Interviewer: What surface does this nanobody cover on its target, the glutathione-dependent formaldehyde-activating protein from Hyphomonas?

Designer: A patch of strands, loops and helices, where aromatic and aliphatic side chains mix with charged ones, many of them acidic. None of these binders has been made or assayed, so structures and binding effects alike are predictions.

Interviewer: The target sequence is: MAERMKGRCLCGAVQFEGTLKDGDEFGVCHCNTCQHWNGGPGMATEMVSMNISGESHLTWYSSSEWAERGFCAGCGSNLFYRLKENRDLYFVQVGCLDEPGRLTLAEHIFIEEMPGHYDFTGNAPRLTGAEFLARLQGE

The starting nanobody is: EVQLVESGGGLVQAGGSLRLSCAASGSISGVFMMGWYRQAPGKQRVVVASINYRGSLDYSNSVKGRFTISRDNAKNTVYLQMNSLKPEDTAVYYCWLLDSPDEGYWGQGTQVTVSS

Folding the sequences together gives this model.
Amino acid sequence: MAERMKGRCLCGAVQFEGTLKDGDEFGVCHCNTCQHWNGGPGMATEMVSMNISGESHLTWYSSSEWAERGFCAGCGSNLFYRLKENRDLYFVQVGCLDEPGRLTLAEHIFIEEMPGHYDFTGNAPRLTGAEFLARLQGE
Amino acid sequence: EVQLVESGGGLVQAGGSLRLSCAASGSISGVFMMGWYRQAPGKQRVVVASINYRGSLDYSNSVKGRFTISRDNAKNTVYLQMNSLKPEDTAVYYCWLLDSPDEGYWGQGTQVTVSS
Repeated sequence: MAERMKGRCLCGAVQFEGTLKDGDEFGVCHCNTCQHWNGGPGMATEMVSMNISGESHLTWYSSSEWAERGFCAGCGSNLFYRLKENRDLYFVQVGCLDEPGRLTLAEHIFIEEMPGHYDFTGNAPRLTGAEFLARLQGE
Repeated sequence: EVQLVESGGGLVQAGGSLRLSCAASGSISGVFMMGWYRQAPGKQRVVVASINYRGSLDYSNSVKGRFTISRDNAKNTVYLQMNSLKPEDTAVYYCWLLDSPDEGYWGQGTQVTVSS
């Protein structure tokens, strides 16, 4: 079942709708670059077939040679991450979705970079970057 | 530092198949995403196929159903199986790896040439 989801920035000037790529799941990235951008971990789900309105309020920050991060210029809401050479696939901050509670936390990555002052409930797998590589090899 | 070495390119007739390999070595601290992109003469680079840290696969529309990204458990090696090749697939194919959302590496590339 192809799941469409709507979302917006805090002020509503940027609104979007897209298809959840691989079901109703999201992941948590504890890496240092996500921490610096969000003031906390990155909690994102992949979306495709995005329809975005209010693009004049959407700013793309070139965070690396490879990637750009989208935010609302008016309210500062961090919305998107995508590869510059694959702009059809969006990693969308799940807190910006209209119904974020429909998504289930599937796993954590870069757990070795998680600061000790927060934690999460539940039993989702907690992977280091190296453990992700080993898991791919085991399948 | 991470080193990526591609192999398996070459000349093939239209309708044929090739299997590209990408061996990753060095100090791999993590993998956010891996994949392949290609660059044809005079064109921009485009992502062909990718696999991310959740195991999610993505393919460009031009190769969907014909190309498959996969891996070899024994060797830290990622593959691109390319079937039903067309002259439009002629390009240099590059393996790439992001070891974080904002940092990555790519290899030297391997030439694929599809004759009509």

Numbering runs sequentially along each chain, with no antibody scheme. Each variant is built on, and compared with, the best binder so far, the template.

Take G30P+R54N. In CDR1, G30 grazes target F110, G129 and A130; in CDR2, R54 forms salt bridges with target E25 and E46. Verdict?

Designer: Strongly detrimental, as predicted, with no reliable placement of the binder. Asparagine gives up the charge and proline may strain CDR1, but their effects cannot be separated.

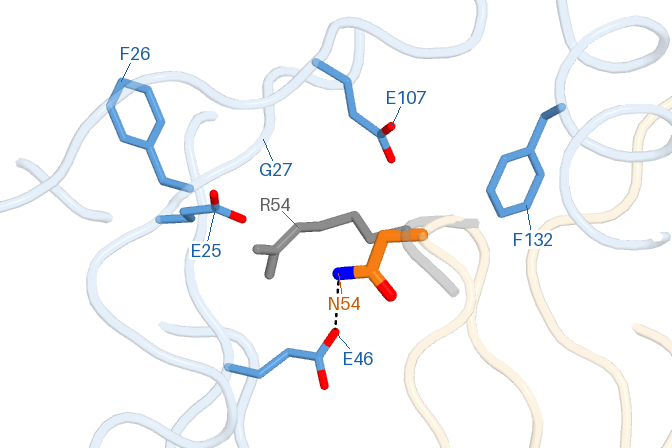
R54N near target E25, E46 and E107, with the old side chain gray, the new one orange and target residues blue. The close-ups each come from a single predicted structure, whose polar contacts are dashed; the text goes by what most predictions agree on, which may be fewer bonds.

Interviewer: G30T+L98R changes that glycine along with CDR3's L98, which rests against target W66. Does this variant retain less affinity than the template?

Designer: Yes, it is predicted to retain less, and its pose is uncertain. Arginine may suit that hydrophobic contact poorly, or threonine may restrict CDR1.

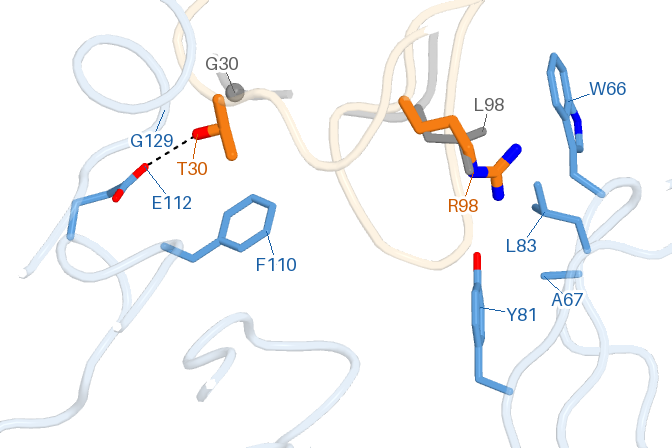
L98R and G30T, with target W66, L83, F110 and G129.

Interviewer: In V31A+L98M, V31 starts against target F132 and L133, and L98 against W66. Is it true, as my colleague thinks, that this binds more poorly?

Designer: Yes, far more poorly in the prediction. There is no dependable complex to inspect, though both substitutions could loosen hydrophobic packing.

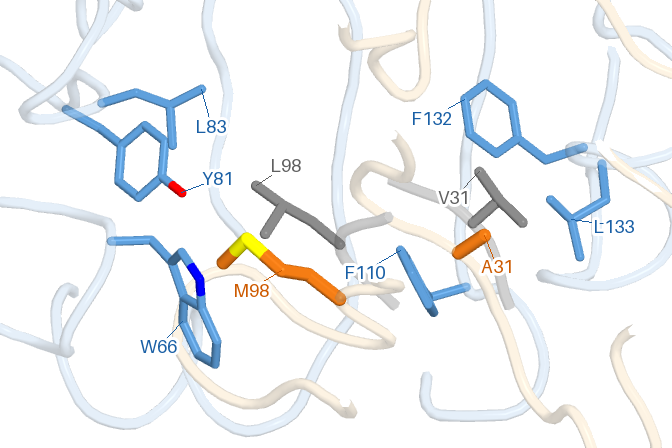
V31A and L98M, with target W66, F132 and L133.

Interviewer: In CDR2, L57 hydrogen-bonds through its backbone to target K21; in CDR3, G104 brushes target W66. Verdict on L57T+G104M?

Designer: Predicted to be detrimental. The binder's position is unresolved, so the contacts offer no explanation.

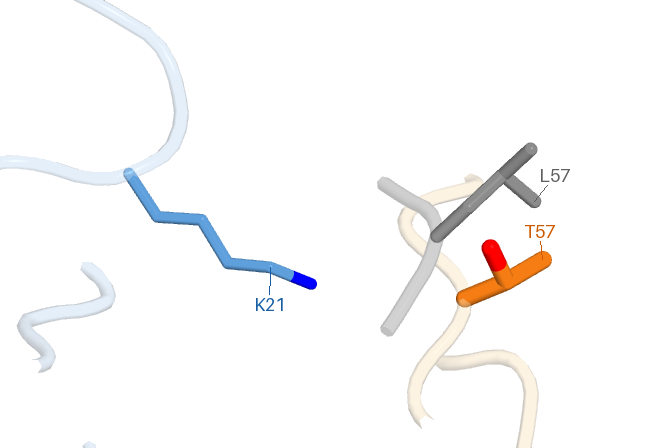
L57T beside target K21.

Interviewer: For N52S+S100R, CDR2's N52 hydrogen-bonds to target E46, and CDR3's S100 just reaches target F110. Does this variant retain less affinity?

Designer: No, it is predicted to hold much more, and it becomes the template. S52 keeps the bond to E46, while R100 lies against F110 and forms salt bridges with target E112 and E113. Arginine plausibly fits because its long stem covers the ring while its charged tip reaches the acids, though S52 may contribute too.

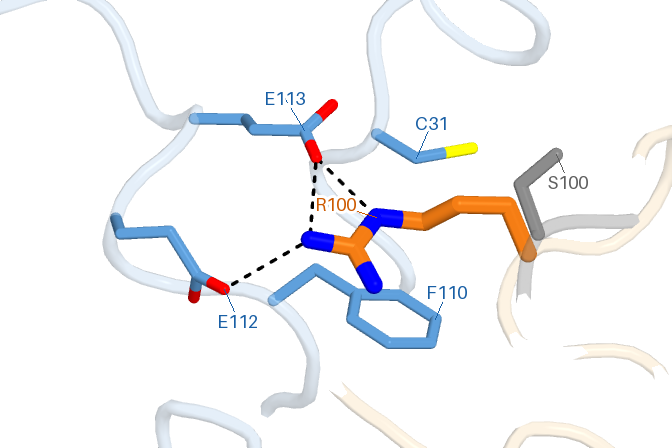
S100R with target C31, F110, E112 and E113.

Interviewer: F32Y+G104A alters the glycine near target W66 and CDR1's F32, which sits among target Y81, F91 and F110. My colleague expects poorer binding. Your opinion?

Designer: The prediction agrees. Y32 trades F110 for target C29, and A104 meets W66, while binder R100 loses its bridge to target E112. The added hydroxyl or methyl may nudge the loops out of place.

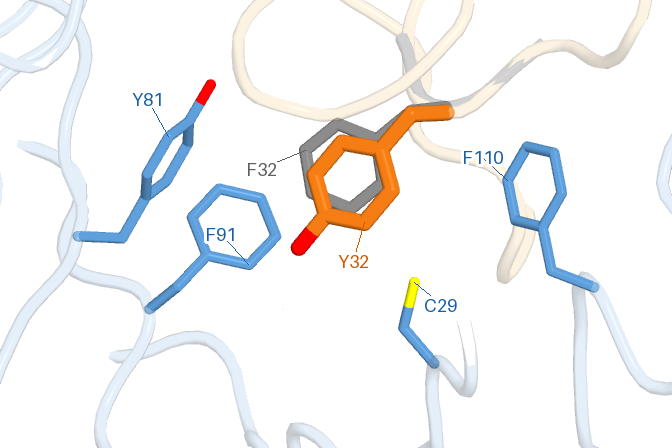
F32Y among target C29, Y81, F91 and F110.

Interviewer: In CDR3, D99 skims target F110, while R100 engages F110, E112 and E113. Verdict on D99E+R100G?

Designer: Detrimental, as computed. E99 remains marginal, and G100 makes no lasting contact. Losing arginine's packing and salt bridges is the likeliest cause.

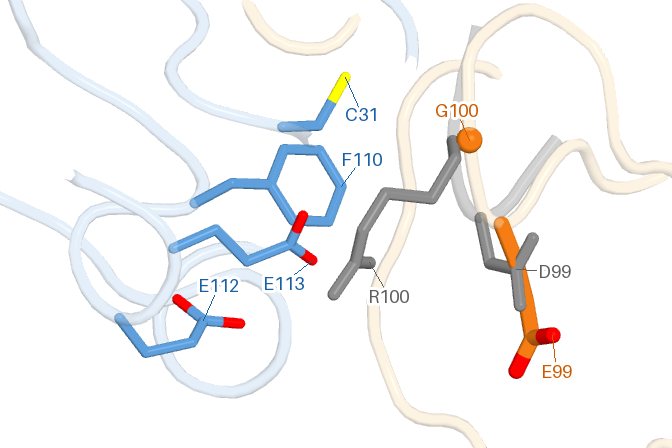
R100G and D99E, with target F110, E112 and E113.

Interviewer: Consider L98W+P101L. L98 touches target W66; CDR3's P101 nestles against target C29, C31 and Y81, with a backbone hydrogen bond to Y81. Is less affinity retained?

Designer: Yes, far less is predicted, and no convincing pose emerges. Both replacements are larger and may not fit, and removing proline could also relax a useful loop shape.

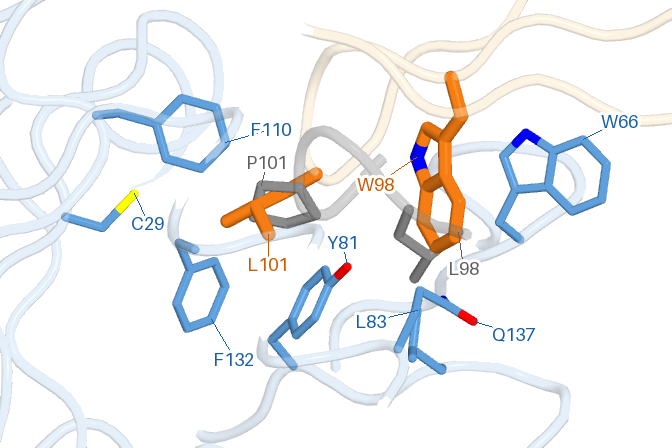
P101L and L98W, with target C29, W66 and Y81.

Interviewer: In S29H+Y53M, CDR1's S29 lightly contacts target E112 and G129, and CDR2's Y53 leans on target I109. Is my colleague justified in suspecting weaker binding?

Designer: Yes, modelled binding is weaker. H29 stays peripheral, and M53 touches target I109 and F132. Binder D58 loses packing against target K21 and L89, and R100 loses target E112. These indirect losses may matter, since the local contacts explain little.

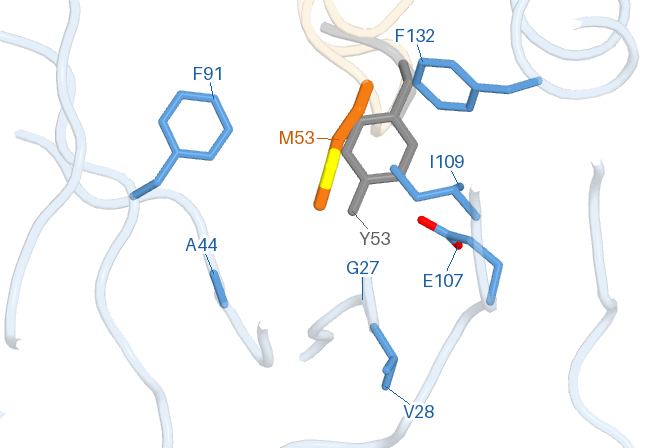
Y53M with target E107, I109 and F132.

Interviewer: In the template, R54 pairs with target D22, E25 and E107, and R100 with E112 and E113. Verdict on R54G+R100H?

Designer: Detrimental in the prediction. G54 hardly reaches the target. H100 contacts target C31 and F110 and hydrogen-bonds to E113, but the salt bridges at both positions disappear. That suggests these acidic patches prefer long, positive side chains.

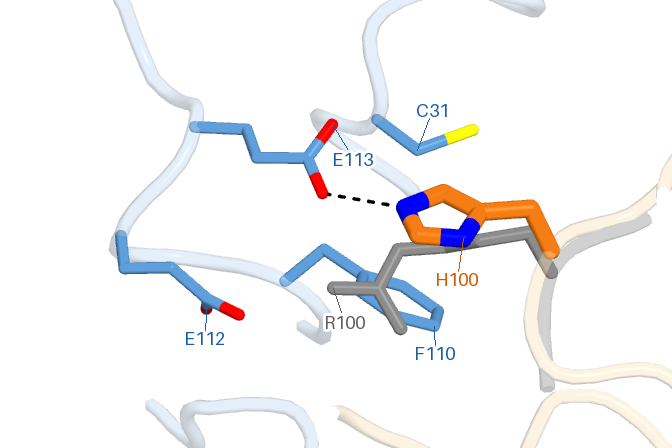
R100H with target C31, F110, E112 and E113.

Interviewer: R100E+D102H changes that arginine and CDR3's D102, which hydrogen-bonds to target T33 and S63 and pairs with R69. Does it retain less affinity?

Designer: Yes, much less is expected, with no trustworthy placement. Glutamate would probably be repelled by target E112 and E113, while histidine removes the negative partner for target R69.

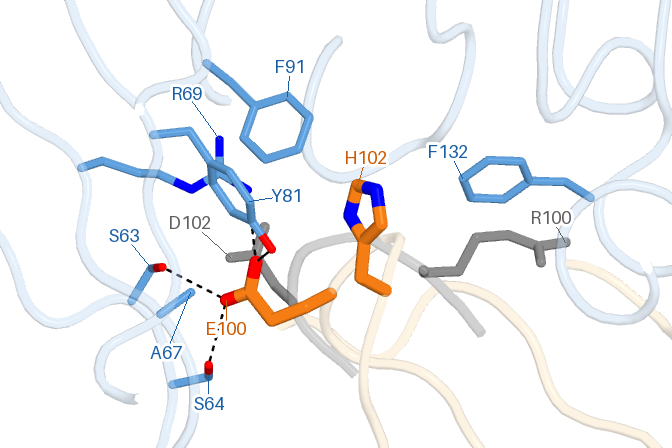
R100E and D102H, with target S63, S64 and R69.

Interviewer: For V31T+R100Y, V31 now only grazes target F110, the ring R100 covers beside the two acids. My colleague thinks this binds more poorly. Is that so?

Designer: Yes, by a large predicted margin, and the binding geometry is unclear. Tyrosine cannot replace arginine's salt bridges, which may explain the drop, although threonine could share the blame.

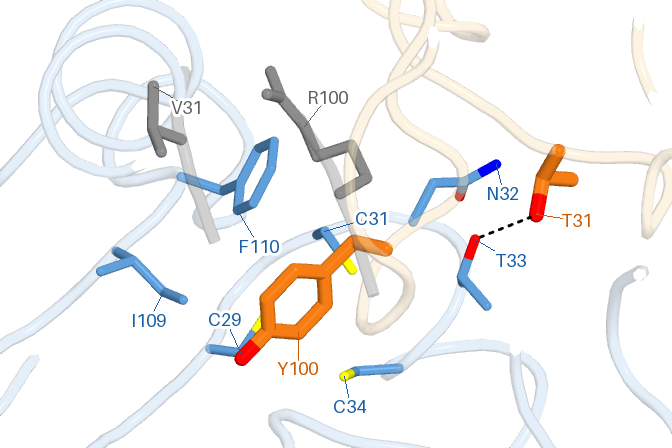
R100Y and V31T, with target C31, I109 and F110.

Interviewer: In CDR2, S56 hydrogen-bonds to target E46, and L57's backbone to target K21. Verdict on S56W+L57S?

Designer: Predicted to be beneficial, so both enter the template. W56 lies against target K21 and D22 and hydrogen-bonds to D22, while S57 keeps the backbone bond. Tryptophan's broad ring and hydrogen-bond donor plausibly suit this polar loop, but neither substitution appears alone.

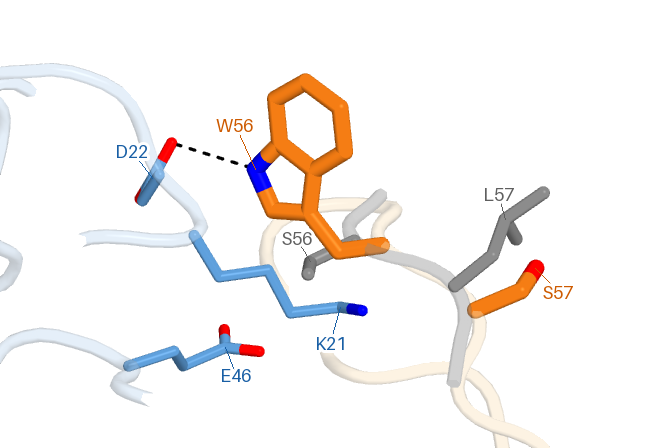
S56W and L57S, with target K21, D22 and E46.

Interviewer: In S29T+D58Y, S29 skims target E112, G129 and A130. CDR2's D58 pairs with target K21, hydrogen-bonds to N86 and touches L89, close to the negative D88. Does this retain less affinity?

Designer: No, it holds more by prediction and becomes the template. T29 remains peripheral. Y58 fits against target K21, V48 and L89 and hydrogen-bonds to E46. Added packing and relief of repulsion from D88 may outweigh the lost salt bridge, though T29's share is unknown.

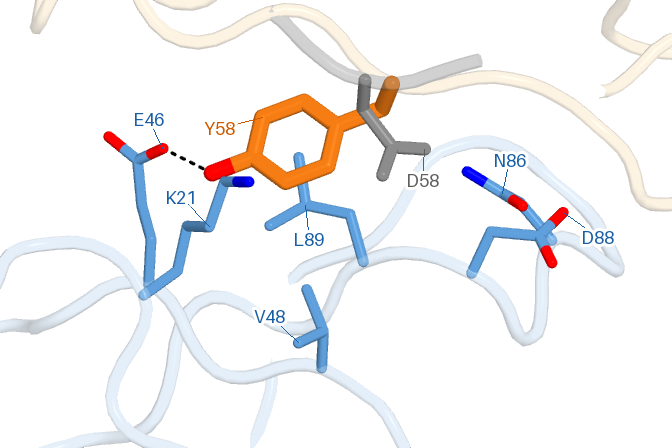
D58Y with target K21, E46, V48, D88 and L89.

Interviewer: W56K+D102S replaces the tryptophan on target K21 and D22, and the aspartate engaging target T33, S63 and R69. Does it bind more poorly, as my colleague suspects?

Designer: Yes, computed binding is far poorer. K56 forms a salt bridge with D22 but leaves K21, and S102 keeps only T33. The new charge pair apparently cannot repay the lost ring packing and the links to S63 and R69.

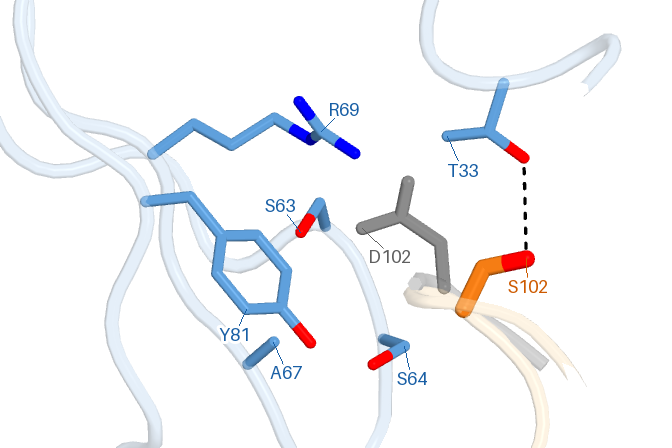
D102S with target T33, S63 and R69.

Interviewer: Which design comes out best overall?

Designer: The one carrying S29T+N52S+S56W+L57S+D58Y+S100R, predicted to bind far better than the start, with a confidently modelled interface.

Its sequence is: EVQLVESGGGLVQAGGSLRLSCAASGSITGVFMMGWYRQAPGKQRVVVASISYRGWSYYSNSVKGRFTISRDNAKNTVYLQMNSLKPEDTAVYYCWLLDRPDEGYWGQGTQVTVSS

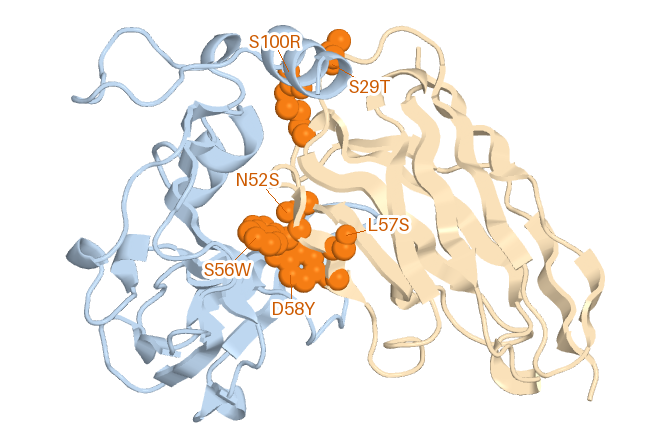
The whole final complex, with the target pale blue, the binder pale orange and side chains that differ from the start as orange spheres.

Interviewer: What does this target want from a binder?

Designer: The predictions favor a hydrophobic center with matched charges around it. Binder F32 and M33 cover the patch around target F91, Y53 meets target I109 and F132, W96 and L98 meet target W66, and compact P101 fits against target C29, C31 and Y81.

Around these, they favor arginine at binder position 54 for target D22, E25 and E107, arginine at 100 for target F110, E112 and E113, and aspartate at 102 for target R69 and nearby hydroxyls. At binder positions 56 and 58, they favor aromatic side chains that can also hydrogen-bond, while serine at 52 suffices to reach target E46.

They argue against removing or reversing those charges, adding bulk at binder positions 101 and 104, or disturbing its V31, F32 and L98. Because every variant pairs two substitutions, these preferences are inferences, best supported at R100, where every variant that replaces the arginine is predicted to bind more weakly.